User: How can an antibody grip a surface where hydrophobic side chains sit among acidic groups and exposed backbone? My target is a bacterial deoxyuridine 5'-triphosphate nucleotidohydrolase, and my binder is an Fv, numbered sequentially along each chain.

Target: MKKLAIKILDNRLGTQFPLPAYATAGAAGLDLRALPETDLTITPGETQLIPTGMAIHIADPNYAAVILPRSGLGHKHGIVLGNLVGLIDSDYQGQLFVSCWNRSDKPFELQVGDRIAQLVILPVAQVEFDLVSDFSDSDRGDGGFGSTGIKDRSTEIKDTPK

Starting Fv: VH: QVQLVQSGAEVKKPGSSVKVSCKASGYTFNVDGTHWVRQAPGQGLEWIGVIVPGYDLAAYNQKFKGRATITADKSTSTAYMELSSLRSEDTAVYYCARVNLRDPETSNLMDVWGQGTLVTVSS VL: QIQLTQSPSSLSASVGDRVTITCSASSSVNNIYWYQQKPGKAPKAWIYKTSNLASGVPSRFSGSGSGTDYTLTISSLQPEDFATYYCQQSNRLPVTFGGGTKVEIK

This is the structural model for those sequences.
């Protein structure tokens, strides 16, 4: 089990409301709860920035976190993320916010403590480009080599079939 | 020393766009938030939006949604605010301001401000 | 959005006077933030979370309030306190500011 540094920024988290946890042994995401000061209404078309009362520090650049919508809120209530997917860099240390966008035509009533998104920790890789003139053949003998340049100007076609 | 330095004053025609830059130094730009606030001559302060670079999150005042775009370049510690379809009413001093998102006591406090960028929209 | 109404819009007072500025919210907020702005300068953080003084703010300043009604008080006005003061809420987006209170020294 990977350890993730967490800082509690709102003392209601860990007292009135539980810390995020995996709901099942196979769950991929941790539920994020809304901790605004008070309940609020998100009107049709509106986006509100909802604090979660917590910060994380991944520190390891081989990992990132994503904030994803909960499917029940998206499907039934039209509540999605205003930034679509929240990609959290490993050096980010600030509070986690959920950008709640109400894309429906009805008001959504958000209560303090509601589970409004999920947090998923993913392995990631940084890369350097290795400029090549062709890709390796496979042992299956598919020879679909097109003529391709190794510089930007050689992005023309080539070739044709890919 | 924590500092925000903005690009210089601009004069624009109605219908054009402006892009104001805000370079941060003396703190870790990626881990905090940058707000944009404007002030028309003789008027009060009006919030435009916020970006959190280390989180790729932006939020906007609905008044400016569709016209304002707030971005950041993490490699240069620079935030940008672009306002399109300019009108004479957009004449204002545009400020960037930092919030310390790591401290819950001050995470809603714009504790460091840029010097301001005057944008004048006239025909 | 939450509207903040500051009162008075301007005032003139003598050095040593007690000055009170009010900020009234159109709906309940949990905290108000205050900024000082001098002519030609950017705003400065002044009071955060209703009653906490920002770094370097003199102890003659104080903030109080709850719900919809908040105040900034200067217990003994000094010449350097000439400025415009703005309140702010972040209880919900958009972030909004009061219209400002200009303090002039007689």
């Amino acid at each position: 089990m990977k350890k993730l540094a967490i800082k509690i920024l709102d003392n209601r988290l860990g007292t009135q409301f539980p810390l995020p946890a995996y709901a099942t042994a196979g769950a991929a995401g941790l539920d994020l709860r809304a901790l605004p000061e008070t309940d609020l209404t998100i009107t049709p078309g509106e986006t509100q920035l909802i604090p979660t009362g917590m910060a994380i520090h991944i520190a390891d650049p081989n990992y990132a976190a994503v904030i994803l919508p909960r499917s029940g809120l998206g499907h039934k209530h039209g509540i999605v993320l205003g930034n679509l997917v929240g990609l959290i860099d490993s050096d980010y240390q600030g509070q986690l916010f959920v950008s709640c966008w109400n894309r429906s035509d009805k008001p959504f009533e958000l209560q303090v403590g509601d589970r409004i998104a999920q947090l998923v920790i993913l392995p990631v890789a940084q890369v350097e480009f290795d400029l090549v003139s062709d890709f390796s053949d496979s042992d299956r003998g598919d020879g679909g080599f097109g003529s391709t340049g190794i510089k930007d100007r050689s992005t023309e076609i080539k070739d044709t079939p890919k | 020393q924590v500092q925000l330095v903005q690009s210089g004053a601009e004069v624009k025609k109605p219908g054009s766009s402006v892009k104001v830059s805000c370079k941060a130094s003396g703190y870790t730009f990626n881990v905090d938030g940058t707000h944009w606030v404007r002030q028309a001559p003789g008027q009060g302060l009006e919030w435009i939006g916020v970006i959190v670079p280390g989180y790729d999150l932006a939020a906007y005042n609905q008044k400016f949604k569709g016209r304002a775009t707030i971005t950041a370049d993490k490699s240069t510690s620079t935030a940008y605010m672009e306002l399109s379809s300019l009108r004479s009413e957009d004449t204002a001093v545009y400020y960037c301001a930092r919030v310390n998102l790591r401290d819950p006591e001050t995470s809603n406090l714009m504790d460091v401000w840029g010097q301001g960028t005057l944008v004048t929209v006239s025909s | 959005q939450i509207q903040l109404t500051q009162s008075p819009s301007s005032l003139s007072a003598s050095v040593g006077d007690r000055v009170t500025i009010t900020c009234s919210a159109s709906s309940s907020v949990n905290n108000i933030y205050w900024y000082q702005q001098k002519p030609g300068k950017a705003p400065k953080a002044w009071i955060y979370k209703t009653s906490n003084l920002a770094s370097g703010v003199p102890s003659r300043f104080s903030g109080s309030g709850s719900g919809t009604d908040y105040t900034l008080t200067i217990s003994s006005l000094q010449p350097e306190d000439f400025a415009t003061y703005y309140c702010q809420q972040s209880n919900r987006l958009p972030v909004t500011f009061g219209g400002g209170t200009k303090v002039e020294i007689k």

Advisor: It has to cover nonpolar surface without stranding polar groups away from water or a partner. The structures and binding outcomes here are all predictions, with no measurements behind them. Each variant is compared with the incumbent, the best design so far.

User: Heavy L101, in CDR-H3, rests against target F97 and shares a backbone hydrogen bond with target Q95. If I introduce L101->V, does predicted binding go down?

Advisor: Yes, it drops sharply. The variant has no reliable pose, so any explanation is tentative: valine is shorter and branches near the backbone, and may fail to reach F97. Leucine stays.

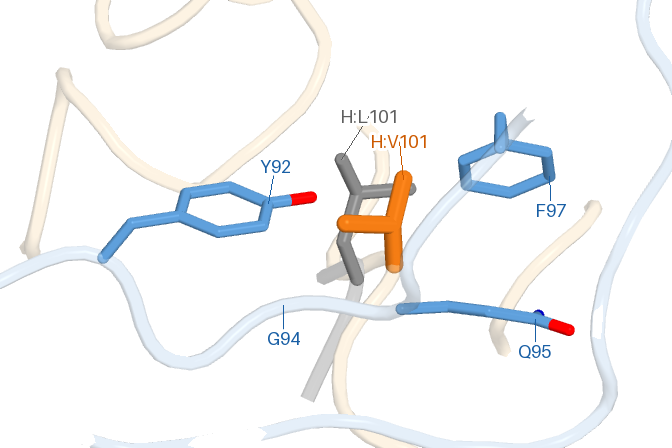
Heavy L101->V is overlaid on the earlier pose, with the old side chain gray, the new one orange, and target Y92, G94, Q95 and F97 blue. The close-ups each come from a single predicted structure, whose polar contacts are dashed; some don't hold up in repeat predictions, and the text doesn't count them.

User: Is the binder improved by heavy L101->D, at that same contact with target Q95 and F97?

Advisor: It appears not; predicted binding worsens, and leucine stays. This pose is also uncertain. A carboxylate probably makes a poor neighbour for an aromatic ring, and like valine it lacks leucine's nonpolar reach.

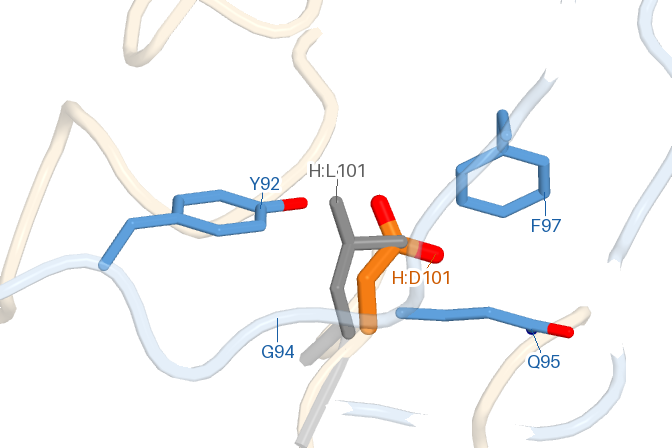
Heavy L101->D is shown with target Y92, G94, Q95 and F97.

User: Heavy V31, in CDR-H1, leans on target Y92. Is V31->N enhancing, neutral or detrimental for affinity?

Advisor: Strongly enhancing, by prediction. Asparagine lies against target Q93 and hydrogen-bonds to its backbone. The amide likely satisfies a polar group on this loop, which valine's side chain cannot do. This variant becomes the incumbent.

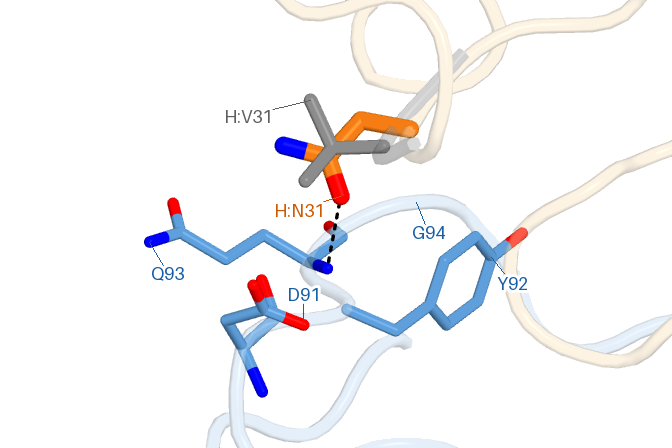
Heavy V31->N is shown beside target D91, Y92, Q93 and G94.

User: Heavy Y55, in CDR-H2, contacts target G86, L87, I88 and Y92 and hydrogen-bonds to the F97 backbone. Suppose Y55->R is present. Is this a poorer binder?

Advisor: Yes, a poorer one is predicted, so the incumbent stands. Arginine keeps I88, Y92 and the backbone bond, and light N91 gains a hydrogen bond to target T38. The cost may come from placing a charge in largely hydrophobic surroundings.

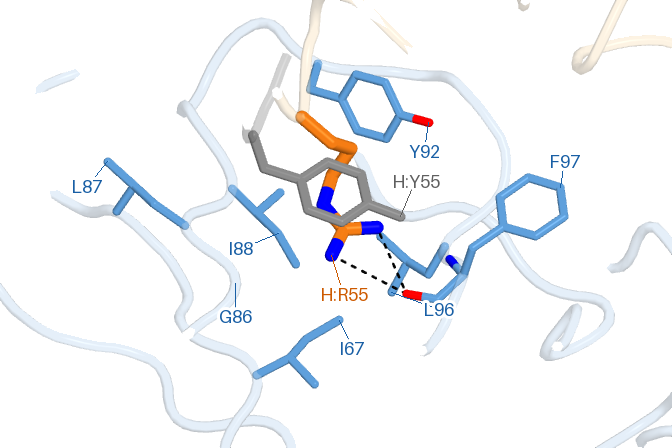
Heavy Y55->R is shown among target residues including G86, L87, I88, Y92 and F97.

User: Is heavy Y55->Q, replacing that same tyrosine, predicted to give the better binder?

Advisor: Yes, predicted better, and it is carried forward. Glutamine keeps the bond to the target F97 backbone and fits against I88, Y92, L96 and F97. Light N91 again bonds to target T38, but since arginine brings that too, it cannot explain the difference. A slim, neutral side chain seems to suit this spot better than a ring or a charge.

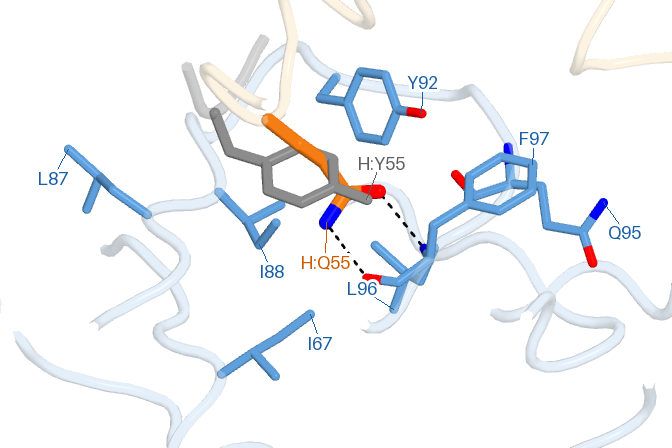
Heavy Y55->Q is shown with target residues including I88, Y92, L96 and F97.

User: Heavy G54, in CDR-H2, only grazes target L87, I88, D89 and Y92. If I introduce G54->W, does binding go down?

Advisor: Yes, computed binding drops steeply, so glycine stays. Tryptophan contacts target I88 and Y92 and hydrogen-bonds to Y92, and some packing appears elsewhere. However, heavy K74, in the framework, loses its salt bridge to target D89. The bulky ring probably shifts the fit at a cost the added contacts cannot repay.

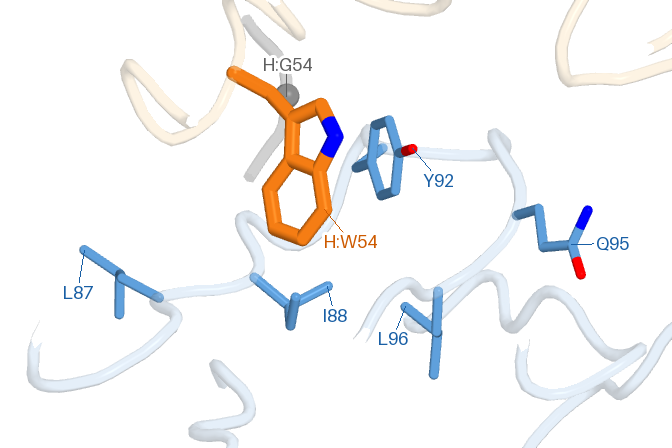
Heavy G54->W is shown with target L87, I88, Y92, Q95 and L96.

User: Heavy R102, in CDR-H3, hydrogen-bonds through its backbone to target K7. Is the binder improved by R102->G?

Advisor: It appears not; predicted binding is about the same. Glycine makes the same bond, suggesting that the arginine side chain adds little. Heavy L101 loses its backbone bond to target Q95 without an evident net penalty. The incumbent keeps arginine.

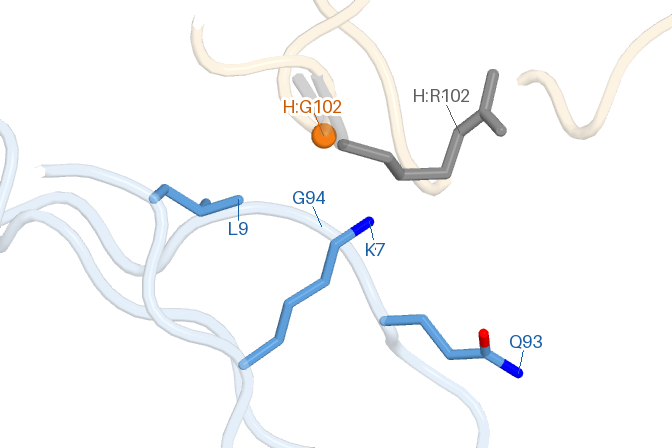
Heavy R102->G is shown with target K7, L9, Q93 and G94.

User: Light N30, in CDR-L1, sits against target E37. How do you classify N30->G: enhancing, neutral or detrimental?

Advisor: Enhancing, as modelled, and it joins the incumbent. Glycine itself just brushes target E37 and T38. But light N31 now hydrogen-bonds to E37, while light N91 contacts E37 and bonds to its backbone. Removing the side chain may give these nearby residues the room or flexibility to engage.

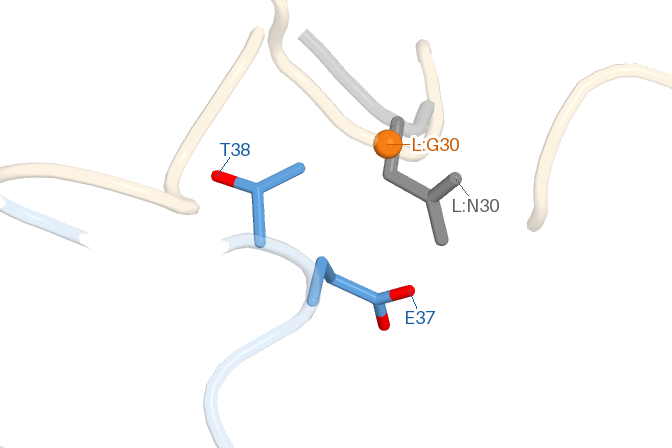
Light N30->G is shown beside target E37 and T38.

User: Heavy N31 touches target Q93 and bonds to its backbone. Suppose it carries N31->Y. Does the Fv become a poorer binder?

Advisor: Yes, it is expected to. Tyrosine bonds to the target D91 backbone instead and spreads over D91, Y92 and Q93, while light Y33 gains a bond to target E37. Yet heavy V52 leaves target Y92, and heavy K74 loses its salt bridge to target D89. The ring likely displaces contacts that the small amide allows. Asparagine stays.

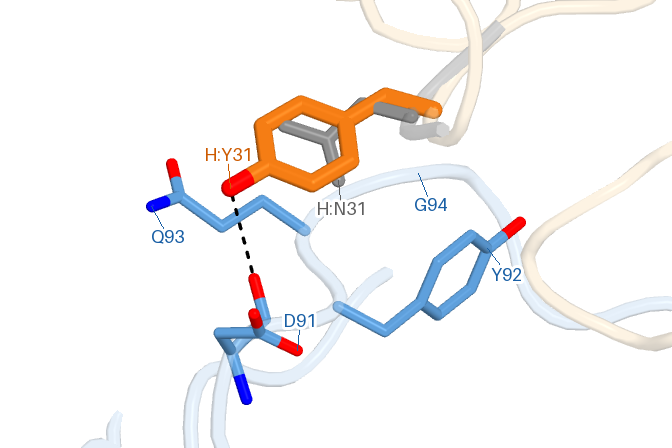
Heavy N31->Y is shown with target D91, Y92, Q93 and G94.

User: Heavy L57, in CDR-H2, rests on target N83. Is the L57->I variant predicted to be the better binder?

Advisor: No, predicted comparable. Isoleucine touches target L49 as well as N83, and light N31 adds a backbone bond to target E37. These similarly sized nonpolar side chains seem interchangeable here, and leucine is retained.

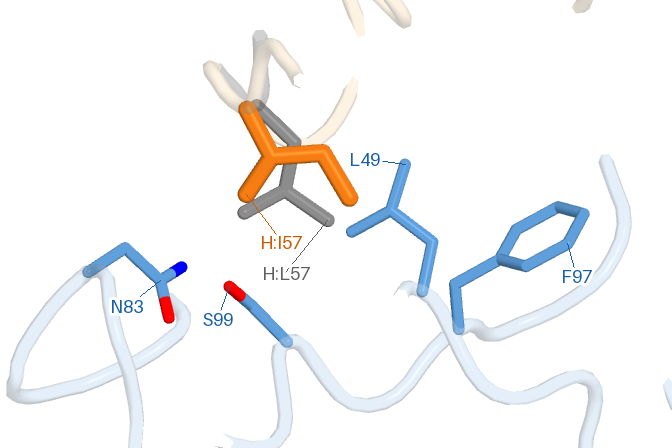
Heavy L57->I is shown with target L49, N83, F97 and S99.

User: So if I introduce heavy L57->H at that contact with target N83, does binding go down?

Advisor: Yes, it drops in the prediction. Histidine contacts target L49, N83 and S99 and hydrogen-bonds to N83 and the F97 backbone. Light N31 adds a backbone bond to target E37, but heavy V52 comes off target Y92. The new bonds may not repay the cost of taking a polar ring out of water. The incumbent stands.

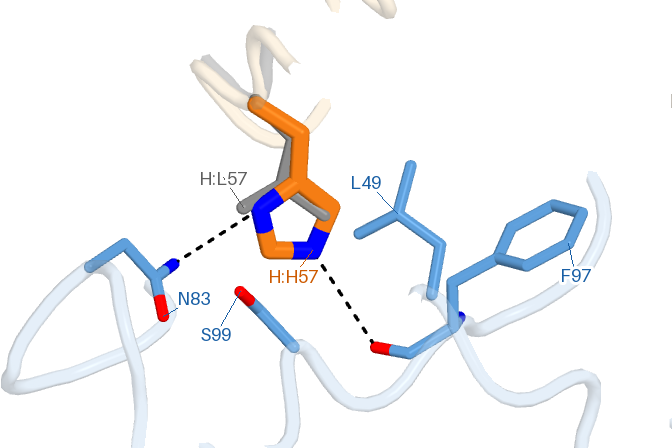
Heavy L57->H is shown beside target L49, N83, F97 and S99.

User: Suppose that leucine on target N83 is replaced through heavy L57->N. Is the binder poorer?

Advisor: Yes, poorer as computed, so leucine stays. Asparagine touches target L49 and N83, as isoleucine does, and also hydrogen-bonds to N83. Taken with histidine, this suggests that nonpolar character matters more here than extra hydrogen bonds.

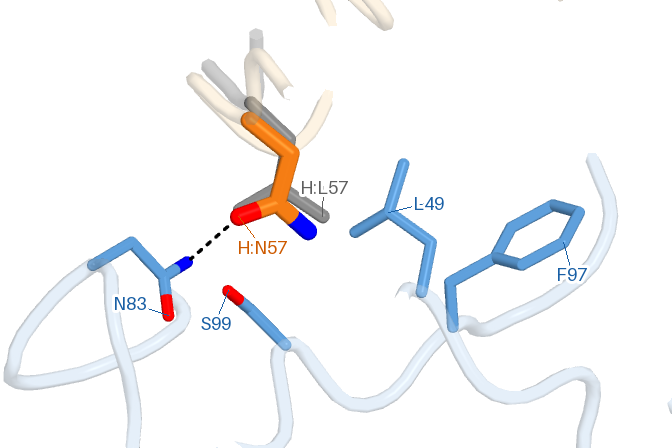
Heavy L57->N is shown among target L49, N83, F97 and S99.

User: Light S28, in CDR-L1, scarcely reaches target T38. Does S28->R improve the binder?

Advisor: It appears not; modelled binding hardly changes. Arginine also only skims T38, probably because this position lies at the rim. Heavy V52 loses contact with target Y92 here too, so that loss alone need not be costly. Serine is kept.

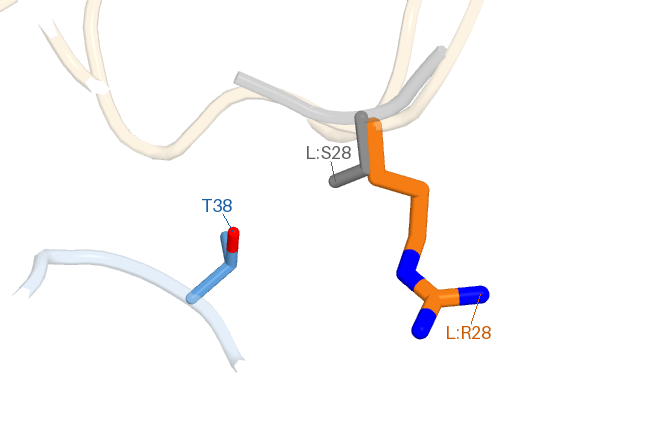
Light S28->R is shown near target T38.

User: Light N31, in CDR-L1, hydrogen-bonds to target E37. Classify light N31->R: enhancing, neutral or detrimental?

Advisor: Neutral, by prediction. Arginine lies along E37 and forms a salt bridge with it. The attraction may be offset by desolvating the charges and restraining a long side chain. The incumbent keeps asparagine.

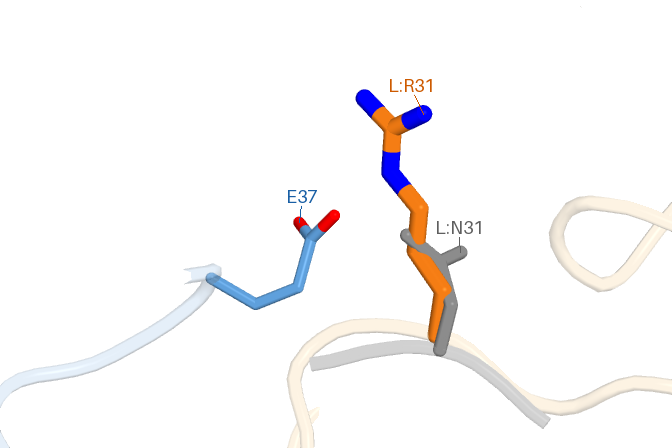
Light N31->R is shown with target E37.

User: Which design comes out best overall?

Advisor: The one carrying heavy V31->N + heavy Y55->Q + light N30->G. It is predicted to bind far better than the start, with a confidently modelled interface.

Its sequence: VH: QVQLVQSGAEVKKPGSSVKVSCKASGYTFNNDGTHWVRQAPGQGLEWIGVIVPGQDLAAYNQKFKGRATITADKSTSTAYMELSSLRSEDTAVYYCARVNLRDPETSNLMDVWGQGTLVTVSS VL: QIQLTQSPSSLSASVGDRVTITCSASSSVGNIYWYQQKPGKAPKAWIYKTSNLASGVPSRFSGSGSGTDYTLTISSLQPEDFATYYCQQSNRLPVTFGGGTKVEIK

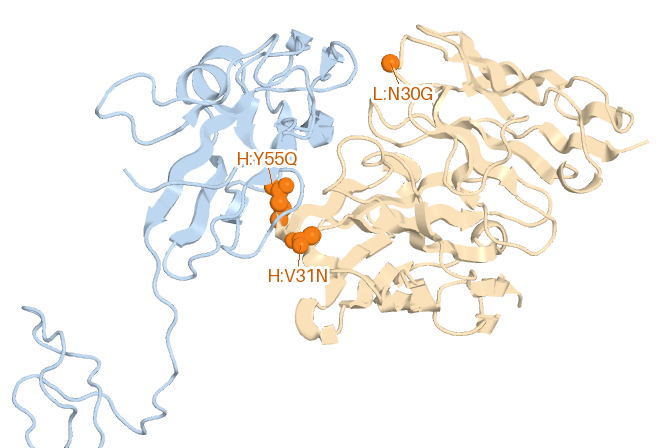
The whole complex is shown with the target pale blue, the binder pale orange, and side chains that differ from the start as orange spheres.

User: What does this target want from a binder?

Advisor: The predictions favor neutral amides that reach the target's backbone: asparagine at heavy 31 for Q93, and glutamine at heavy 55 for F97. They favor nonpolar packing alongside, with leucine at heavy 101 on target F97 and leucine or isoleucine at heavy 57 on target N83. Glycine suits heavy 54 and also light 30, where it seems to let light N31 and N91 engage target E37.

The modelled interface also includes salt bridges from heavy K74 to target D89 and from light R92 to target E46, though no substitution tests either directly.

The predictions argue against large rings at heavy 31 and 54, arginine at heavy 55, polar side chains at heavy 57, and valine or aspartate at heavy 101. An added hydrogen bond or salt bridge does not by itself improve predicted binding; the side chain also has to suit its surroundings.